# Minibinder design against a carboxypeptidase regulatory-like domain-containing protein

The target was a carboxypeptidase regulatory-like domain-containing protein from an unclassified Ignavibacteriota bacterium, and the sequence used may represent just one domain.

Target sequence: MEYKMKKITIIALVALMGLMSSYKVSEAQFFGVVLSLTGYVVDSDTKEPIAMRVEAFDNKGNRIYYGRTKSENDGYYFITGLKPGAKYTVKLSDNERYADKEEKISMPEVKEYEEIKRDFLVEDKVETAHPGK

Starting minibinder, 77 residues: DEAILKLYERILERLKSQAEDAKDIPDKEERKAALESLYNQADKLYKLLKKAGNPKFQELIDRFEAFIKQKEEAVDQ

Predicted structure:
Amino acid sequence: MEYKMKKITIIALVALMGLMSSYKVSEAQFFGVVLSLTGYVVDSDTKEPIAMRVEAFDNKGNRIYYGRTKSENDGYYFITGLKPGAKYTVKLSDNERYADKEEKISMPEVKEYEEIKRDFLVEDKVETAHPGK
Amino acid sequence: DEAILKLYERILERLKSQAEDAKDIPDKEERKAALESLYNQADKLYKLLKKAGNPKFQELIDRFEAFIKQKEEAVDQ
């Protein structure tokens, strides 16, 4: 029984050492990573594209993105240069029909470029089953 | 290498397209903010490309640099 446990331990050590050797990749080939956050700003009920101001802030409150969505491009937004493992605040504003929206978004801790897909569903300020009634 | 070049080239084209759209923003301060954010995003990718030290990236590095240099004109108004 003790011999069987020692044998298993030795095999695990050899496997671990093999993995560590395979993991020793040249640091000259490693460079930093940026991430992107992209998606569409749409009406929460109809899914119609909505034009809004989009701002993103880092965890120190610095604005690192400013832009606008348009109906002509389906409410598309694209933010890049984001840091793995970092947290950002995205603010949607400047549309008289839609409530402002603020969301905190955590970037994954990854070592390769990734586009994080996030649609923003915005709420109509005025519930209009019947316009002007 | 080739995958990275294609990826960063595609991102640069997206940034250029957004910069063209931003030029039509009528409010001067909003236009500046939008353009500056695009140039700052491009600068982050540019610095990564330079840090890699790969001579195969030089043509793309030059294209990023050319885009980022427009930041000086955007400040001039």

The site centred on target strands carrying Tyr65, Tyr66, Arg68 and Phe78. Around them lay Arg53, loop residues such as Lys70, Thr80 and Tyr113, and the stretch from Phe31 to Val34. The starting binder faced this surface with helices 1 and 2.

All structures and binding outcomes here came from computational prediction, and none was measured experimentally. Each mutant was built on and compared with the parent sequence, meaning the best design up to that point.

## 1. I11T/F57Y

I11T/F57Y was predicted to be harmful. In helix 1, binder Ile11 had nestled against the target's Phe78, Thr80 and Tyr113. Threonine still reached them, but met Tyr113 through a hydrogen bond instead of packing. A polar group may suit this largely aromatic patch poorly, although position 57 in helix 3, which had no lasting target contact, could also have mattered.

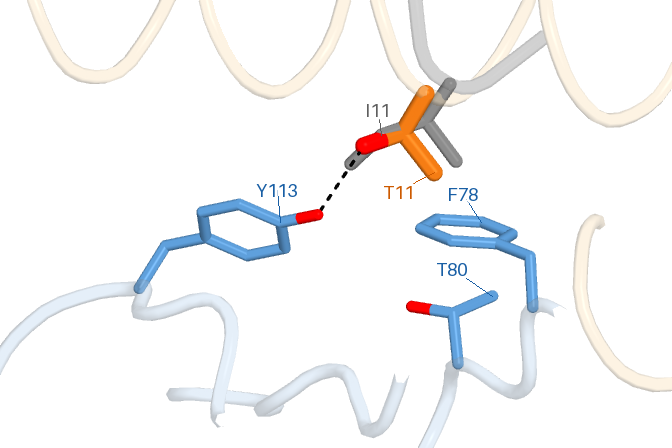
I11T beside target Phe78, Thr80 and Tyr113, with the old side chain in gray, the new one in orange and target residues in blue. In every panel, a dashed line is a polar contact in that particular model; the text goes by what most predictions agree on, which may be fewer bonds.

## 2. D21Y/A52G

Predicted binding was reduced by D21Y/A52G. Binder Asp21, in helix 1, had formed a salt bridge with target Lys70, whereas tyrosine only lay against the lysine. Gly52, like the alanine before it, made no persistent target contact, but glycine can loosen a helix. Either change could explain the loss.

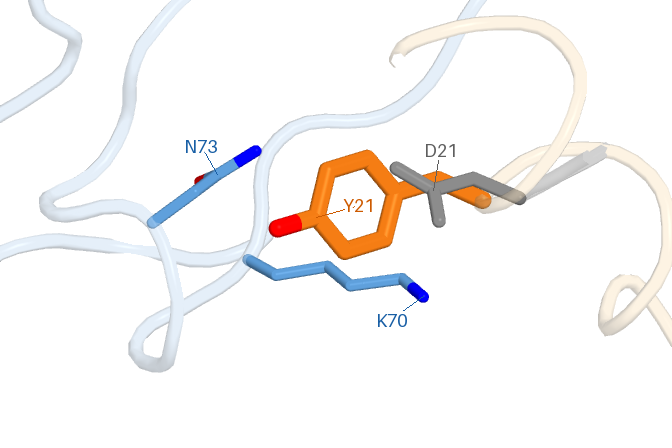
D21Y with target Lys70 and Asn73.

## 3. D21E/K44P

The D21E/K44P mutant also had reduced predicted binding. Binder Glu21 failed to hold the salt bridge to target Lys70, and binder Ile11 lost contact with target Phe78. Pro44 touched target Gly81 as lysine had, but proline lacks the amide hydrogen needed for helical hydrogen bonding and may have distorted helix 2.

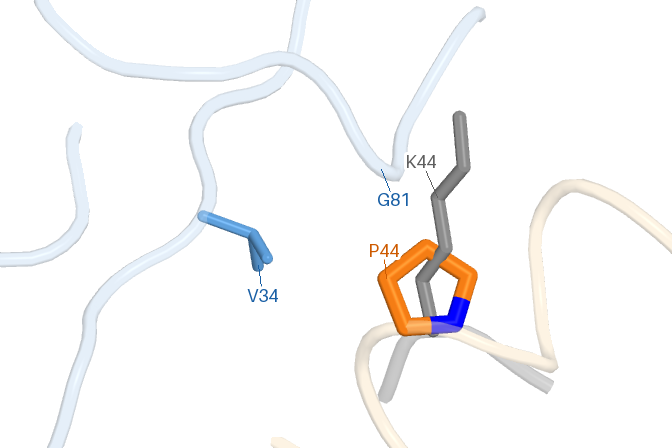
K44P with target Val34 and Gly81.

## 4. R14E/D21E

R14E/D21E was predicted to be harmless, and the parent sequence was kept. Reversing the charge at binder position 14, in helix 1, removed a salt bridge to target Glu115 but preserved contact with target Phe78. Binder Arg10 took over the bridge, perhaps compensating. This time binder Glu21 did pair with target Lys70, which suggested that proline had been the main problem in mutant 3.

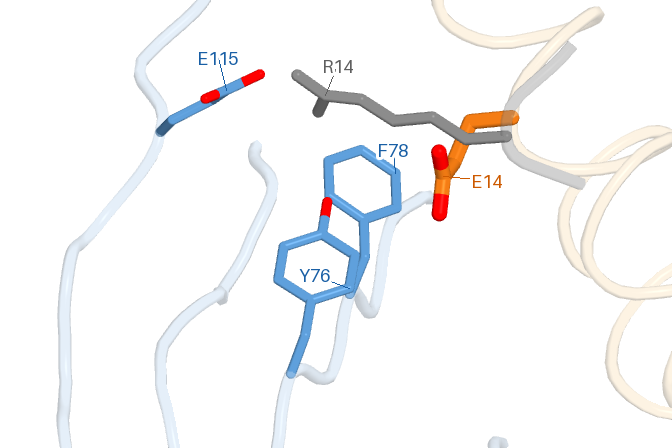
R14E with target Tyr76, Phe78 and Glu115.

## 5. Q41M/L45F

With Q41M/L45F, predicted binding was reduced. Both positions lay in helix 2. Binder Gln41 had hydrogen-bonded to the backbone of target Thr80; methionine gave that up while touching target Tyr65, Ile79 and Thr80. Binder Phe45 kept leucine's contact with target Val34 and also reached Thr80. Meanwhile, binder Leu15 and Leu48 lost touch with target Thr80 and Val33, respectively. The added hydrophobic contact apparently did not repay the lost bond or possible crowding.

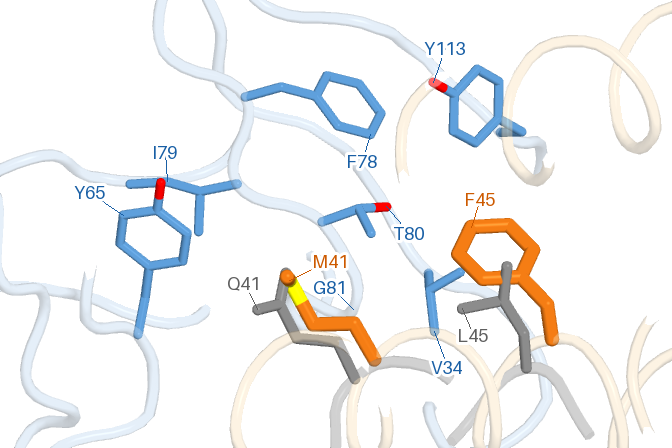
Q41M/L45F with target Val34, Tyr65, Phe78, Ile79, Thr80, Gly81 and Tyr113.

## 6. R14P/A33V

R14P/A33V was predicted to be harmful. Binder Pro14 still touched target Phe78, and binder Arg10 again took over the bridge to target Glu115. In helix 2, Val33 rested on target Tyr66 as alanine had. Elsewhere, binder Gln18 gained a hydrogen bond to target Tyr65, and binder Leu48 left target Val33. These contacts did not clearly explain the result; proline straining helix 1 was a plausible cause.

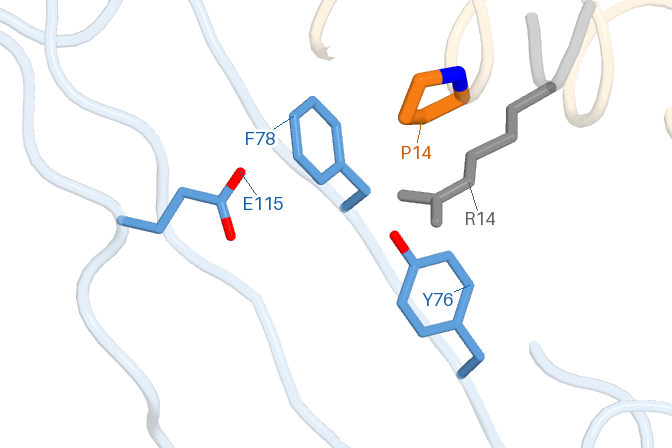
R14P with target Tyr76, Phe78 and Glu115.

## 7. L7F/E30Q

Predicted binding was sharply reduced by L7F/E30Q. Binder Glu30, in helix 2, had formed salt bridges with target Arg53 and Arg68 and had both hydrogen-bonded to and leaned on target Tyr66, despite the like charge of target Asp94 nearby. Neutral glutamine only grazed these residues.

In helix 1, Phe7 extended leucine's contact with target Tyr113 to Val34 and Glu114. Neighbouring contacts rearranged, and binder Ile11 lost target Tyr113. Removing the charge between the arginines was the likelier cause, though it was not tested alone.

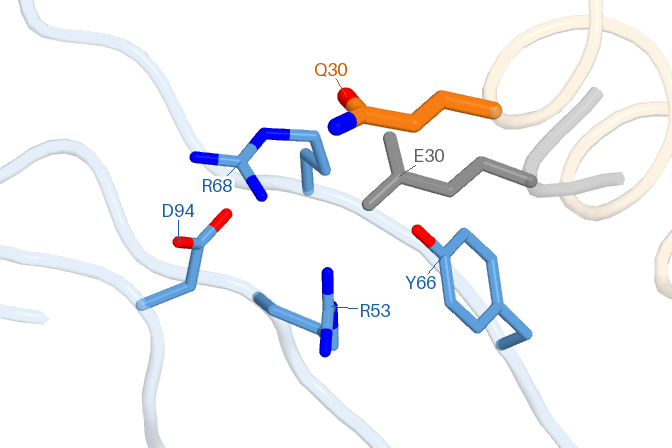
E30Q with target Arg53, Tyr66, Arg68 and Asp94.

## 8. A33L/Q70A

A33L/Q70A left predicted binding essentially unchanged and was not carried forward. Binder Leu33 kept alanine's contact with target Tyr66 and also reached target Arg63, while binder position 70, in helix 3, stayed out of the interface. There appeared to be room for a larger side chain at 33, but no evident reward.

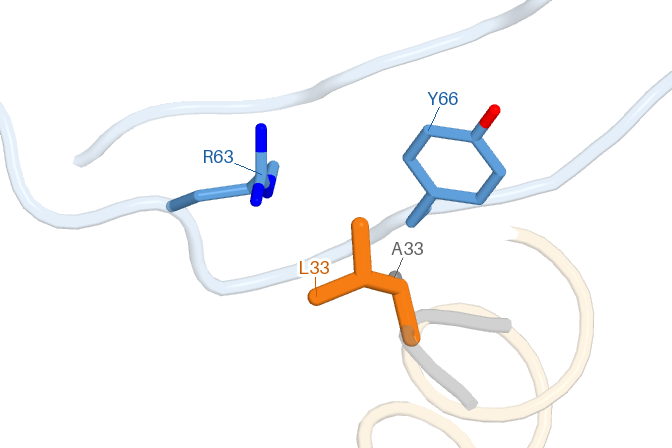
A33L with target Arg63 and Tyr66.

## 9. R14K/K44I

R14K/K44I was predicted to be helpful and became the parent sequence. Binder Lys14 remained against target Phe78 and hydrogen-bonded to target Tyr76, leaving the salt bridge with target Glu115 to binder Arg10. Binder Ile44 covered target Gly81, where a nonpolar side chain may fit better than lysine. The gain could have come from either mutation, and it came despite binder Leu15 losing target Thr80 and binder Leu48 losing target Val33.

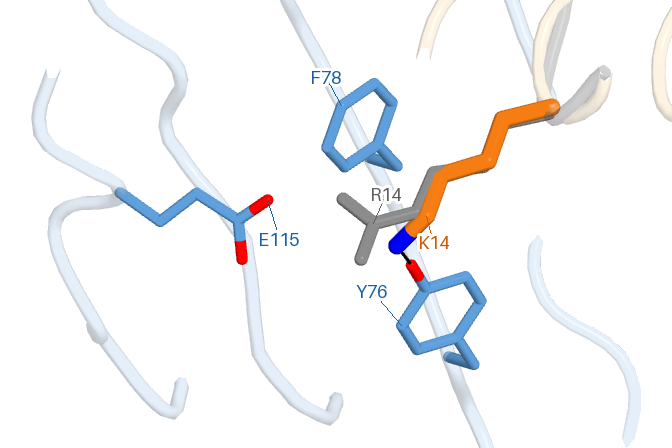
R14K with target Tyr76, Phe78 and Glu115.

## 10. Y8E/A34G

For Y8E/A34G, predicted binding was reduced. Binder Tyr8, in helix 1, had only brushed target Val34, and glutamate made no lasting contact. Binder position 34, in helix 2, stayed marginally in touch with target Tyr66, while binder Gln18 gained a hydrogen bond to target Tyr65. Such small changes explained little, so the cost may have lain in the binder's own stability.

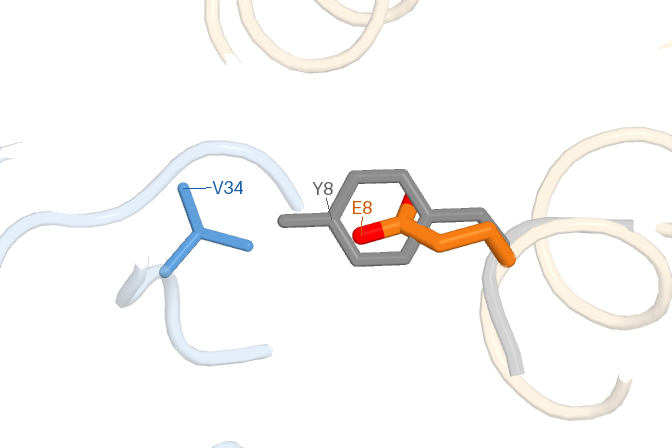
Y8E with target Val34.

## 11. K6R/I25Y

Predicted binding was improved by K6R/I25Y, which became the new parent sequence. In the loop between helices 1 and 2, binder Ile25 had made no regular target contact. Tyrosine lay against target Tyr66 and Arg68 and hydrogen-bonded to the Arg68 backbone, using both its ring and its polar character.

Binder Gln18 also bonded to target Tyr65 and binder Ala34 settled onto target Tyr66, while binder Arg10 lost its bridge to target Glu115. Position 6, in helix 1, stayed clear of the target, making Tyr25 the probable, though unproven, source of the gain.

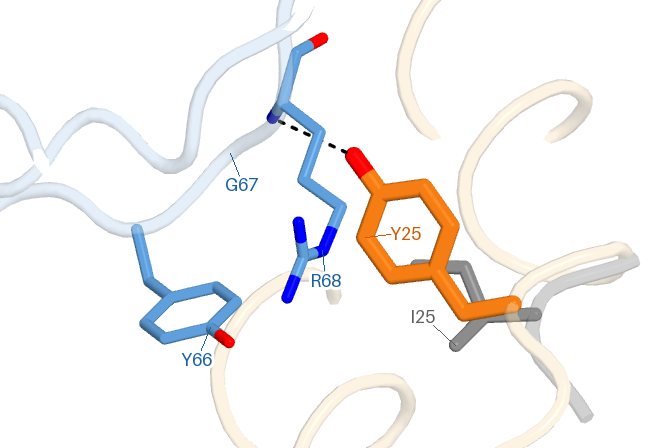
I25Y with target Tyr66, Gly67 and Arg68.

## 12. L45N/K47D

L45N/K47D was predicted to be harmful. Binder Asn45 traded leucine's hydrophobic contact with target Val34 for a hydrogen bond to target Thr80. Binder Ile11 lost target Phe78, although binder Leu48 regained target Val33. Neither residue at position 47, in helix 2, engaged the target, which pointed toward the loss of leucine as the cause.

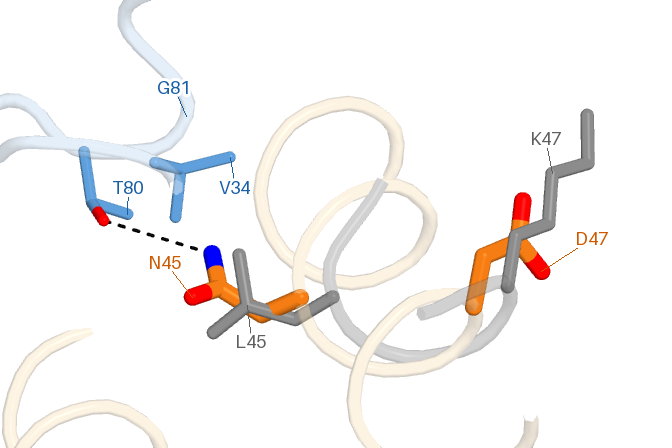
L45N/K47D with target Val34, Thr80 and Gly81.

## 13. I11V/K47D

Predicted binding was about unchanged with I11V/K47D, so the parent sequence stayed. Binder Val11 preserved isoleucine's packing with target Phe78, Thr80 and Tyr113. Binder Lys14 lost its bond to target Tyr76, while binder Tyr8 and Leu48 picked up target Tyr113 and Val33, respectively.

Valine resembles threonine in shape, so the contrast with mutant 1 suggested a preference for nonpolar chemistry at 11. The tolerance of K47D here also strengthened the case against Asn45.

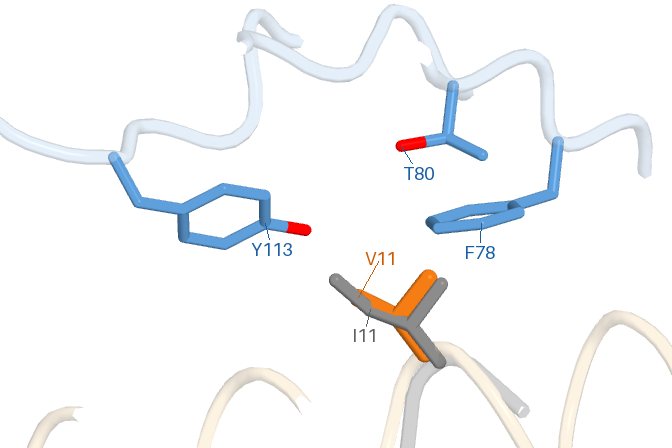
I11V with target Phe78, Thr80 and Tyr113.

## 14. E20A/L48V

E20A/L48V was predicted to be harmless but was not adopted. Binder Leu48, in helix 2, had spanned target Gly32 and Val34, and the shorter valine reached only Gly32. Position 20, in helix 1, had no sustained target contact either way. This edge of the interface seemed to accept a smaller hydrophobic residue.

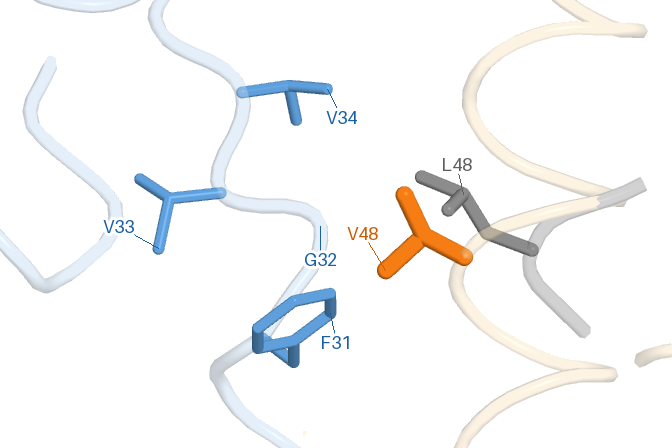
L48V with target Phe31, Gly32, Val33 and Val34.

## 15. Q41L/L48Y

Q41L/L48Y reduced predicted binding. Binder Leu41 touched target Thr80 but could not hydrogen-bond to its backbone, echoing methionine in mutant 5. Binder Tyr48 kept leucine's contacts with target Gly32 and Val34. Binder Ile44 came away from target Gly81, and binder Arg10 regained its bridge to target Glu115. The missing hydrogen bond was a reasonable suspect, as was tyrosine's bulk.

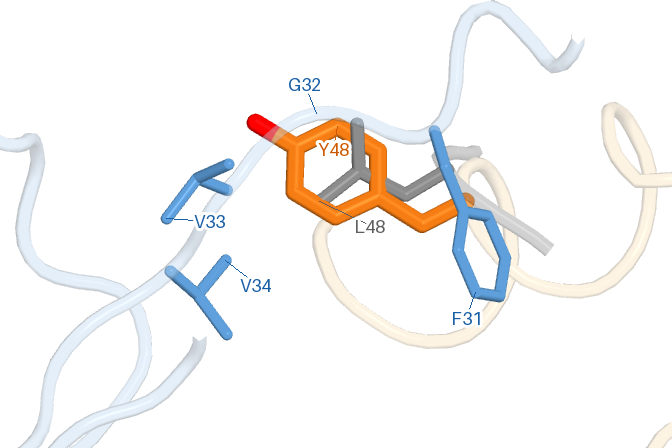
L48Y with target Phe31, Gly32, Val33 and Val34.

## 16. E30D/L45A

The E30D/L45A mutant was predicted to be very harmful. Binder Asp30 kept its interactions with target Tyr66 and Arg68, but the shorter side chain no longer bridged to Arg53. Binder Ala45 lost target Val34. In helix 1, Ile11 lost target Phe78, which Gln18 now touched, and Lys14 lost its bond to target Tyr76. Reach may therefore matter alongside charge at 30, although the shortened residue 45 could have shared the blame.

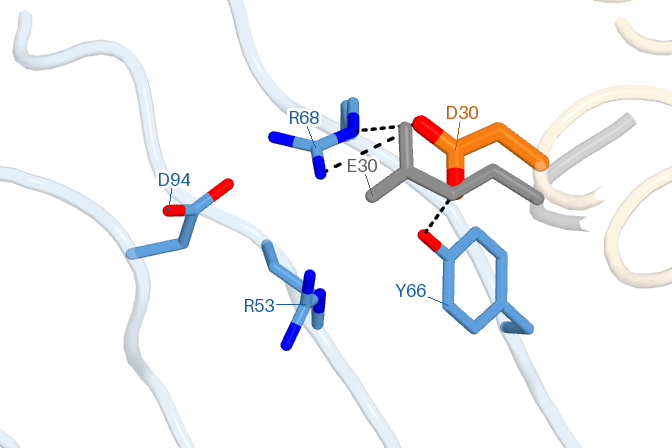
E30D with target Arg53, Tyr66, Arg68 and Asp94.

## 17. Q41H/L48T

Predicted binding was greatly reduced with Q41H/L48T. Binder His41 kept the hydrogen bond to the target Thr80 backbone, added another to the Ile64 backbone, and touched target Tyr65, Thr80 and Gly81. Binder Thr48 left target Gly32 and Val34 for target Phe30.

The contacts did not readily account for so large a drop. Since valine had been tolerated at 48, threonine's polarity may have hurt, or histidine's rigid ring may have fitted poorly despite its bonds.

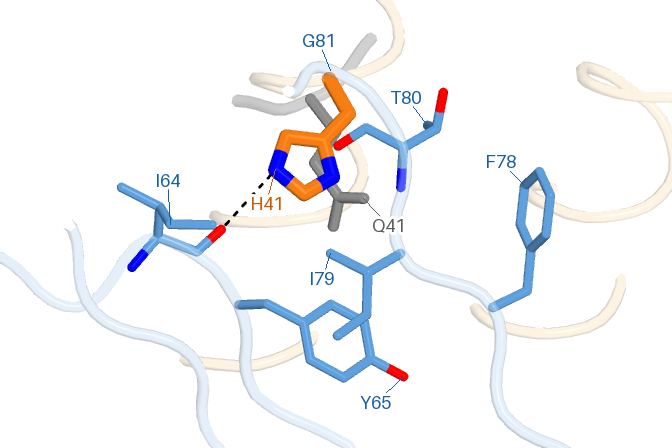
Q41H with target Ile64, Tyr65, Phe78, Ile79, Thr80 and Gly81.

## 18. K14A/E30R

K14A/E30R was predicted to be strongly harmful. Binder Arg30 still lay against target Tyr66, but lost glutamate's salt bridges and hydrogen bond and placed a positive charge near target Arg53. Binder Ala14 kept target Phe78 while losing the bond to Tyr76, and binder Ala52 gained contact with target Phe31. That Tyr76 bond had disappeared without penalty in mutant 13, so the charge reversal was probably the larger cause.

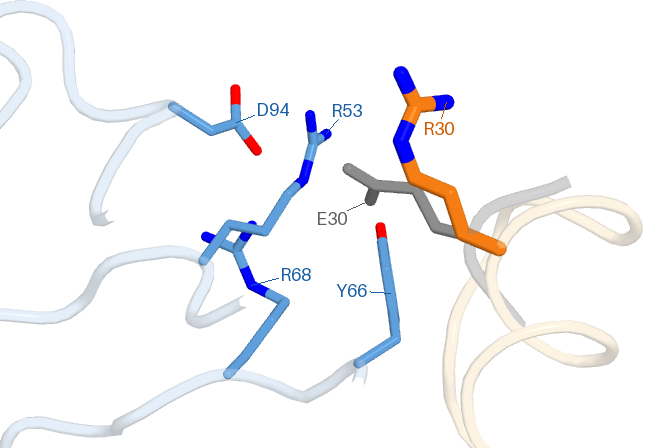
E30R with target Arg53, Tyr66, Arg68 and Asp94.

## The best design

The best design was mutant 11, carrying K6R/R14K/I25Y/K44I relative to the start. Its predicted binding was improved over the starting design, and its interface was modelled with confidence.

Final sequence: DEAILRLYERILEKLKSQAEDAKDYPDKEERKAALESLYNQADILYKLLKKAGNPKFQELIDRFEAFIKQKEEAVDQ

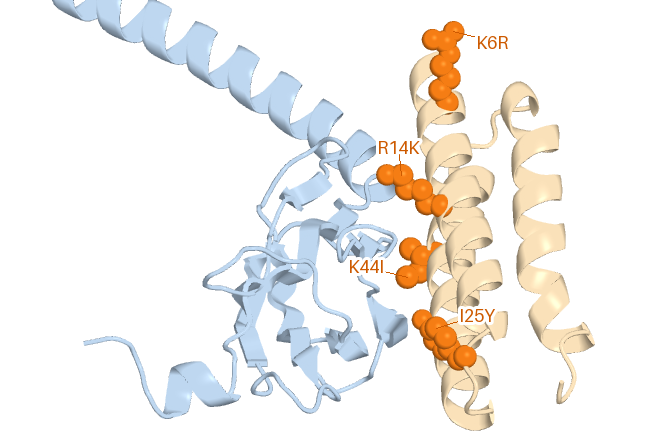
The final complex, with the target in pale blue, the binder in pale orange and side chains that differ from the start as orange spheres.

## What the predictions favored

Mutations were always made in pairs, so preferences at single positions were inferred. The clearest was for glutamate at binder position 30, negatively charged and long enough to join target Arg53 and Arg68 beside Tyr66. Every mutant that neutralized, shortened or reversed it had much lower predicted binding. Next to it, the predictions favored tyrosine at binder position 25, against target Tyr66 and Arg68.

Along helix 1, they favored isoleucine or valine at 11 for the target's Phe78, Thr80 and Tyr113 patch, and an acidic residue at 21 facing target Lys70. Lysine at 14, near target Tyr76 and Phe78, accompanied a gain, though a positive charge there did not appear essential.

Along helix 2, they favored glutamine at 41 for the target Thr80 backbone, isoleucine at 44 over target Gly81, leucine at 45 against target Val34, and leucine or valine at 48 by target Gly32. Position 33 accepted alanine or leucine.

The predictions argued against proline or glycine within the helices, polar replacements at 11, 45 and 48, and aromatic bulk at 45 and 48. Extra contacts alone were a poor guide, since several mutants gained them while predicted binding fell.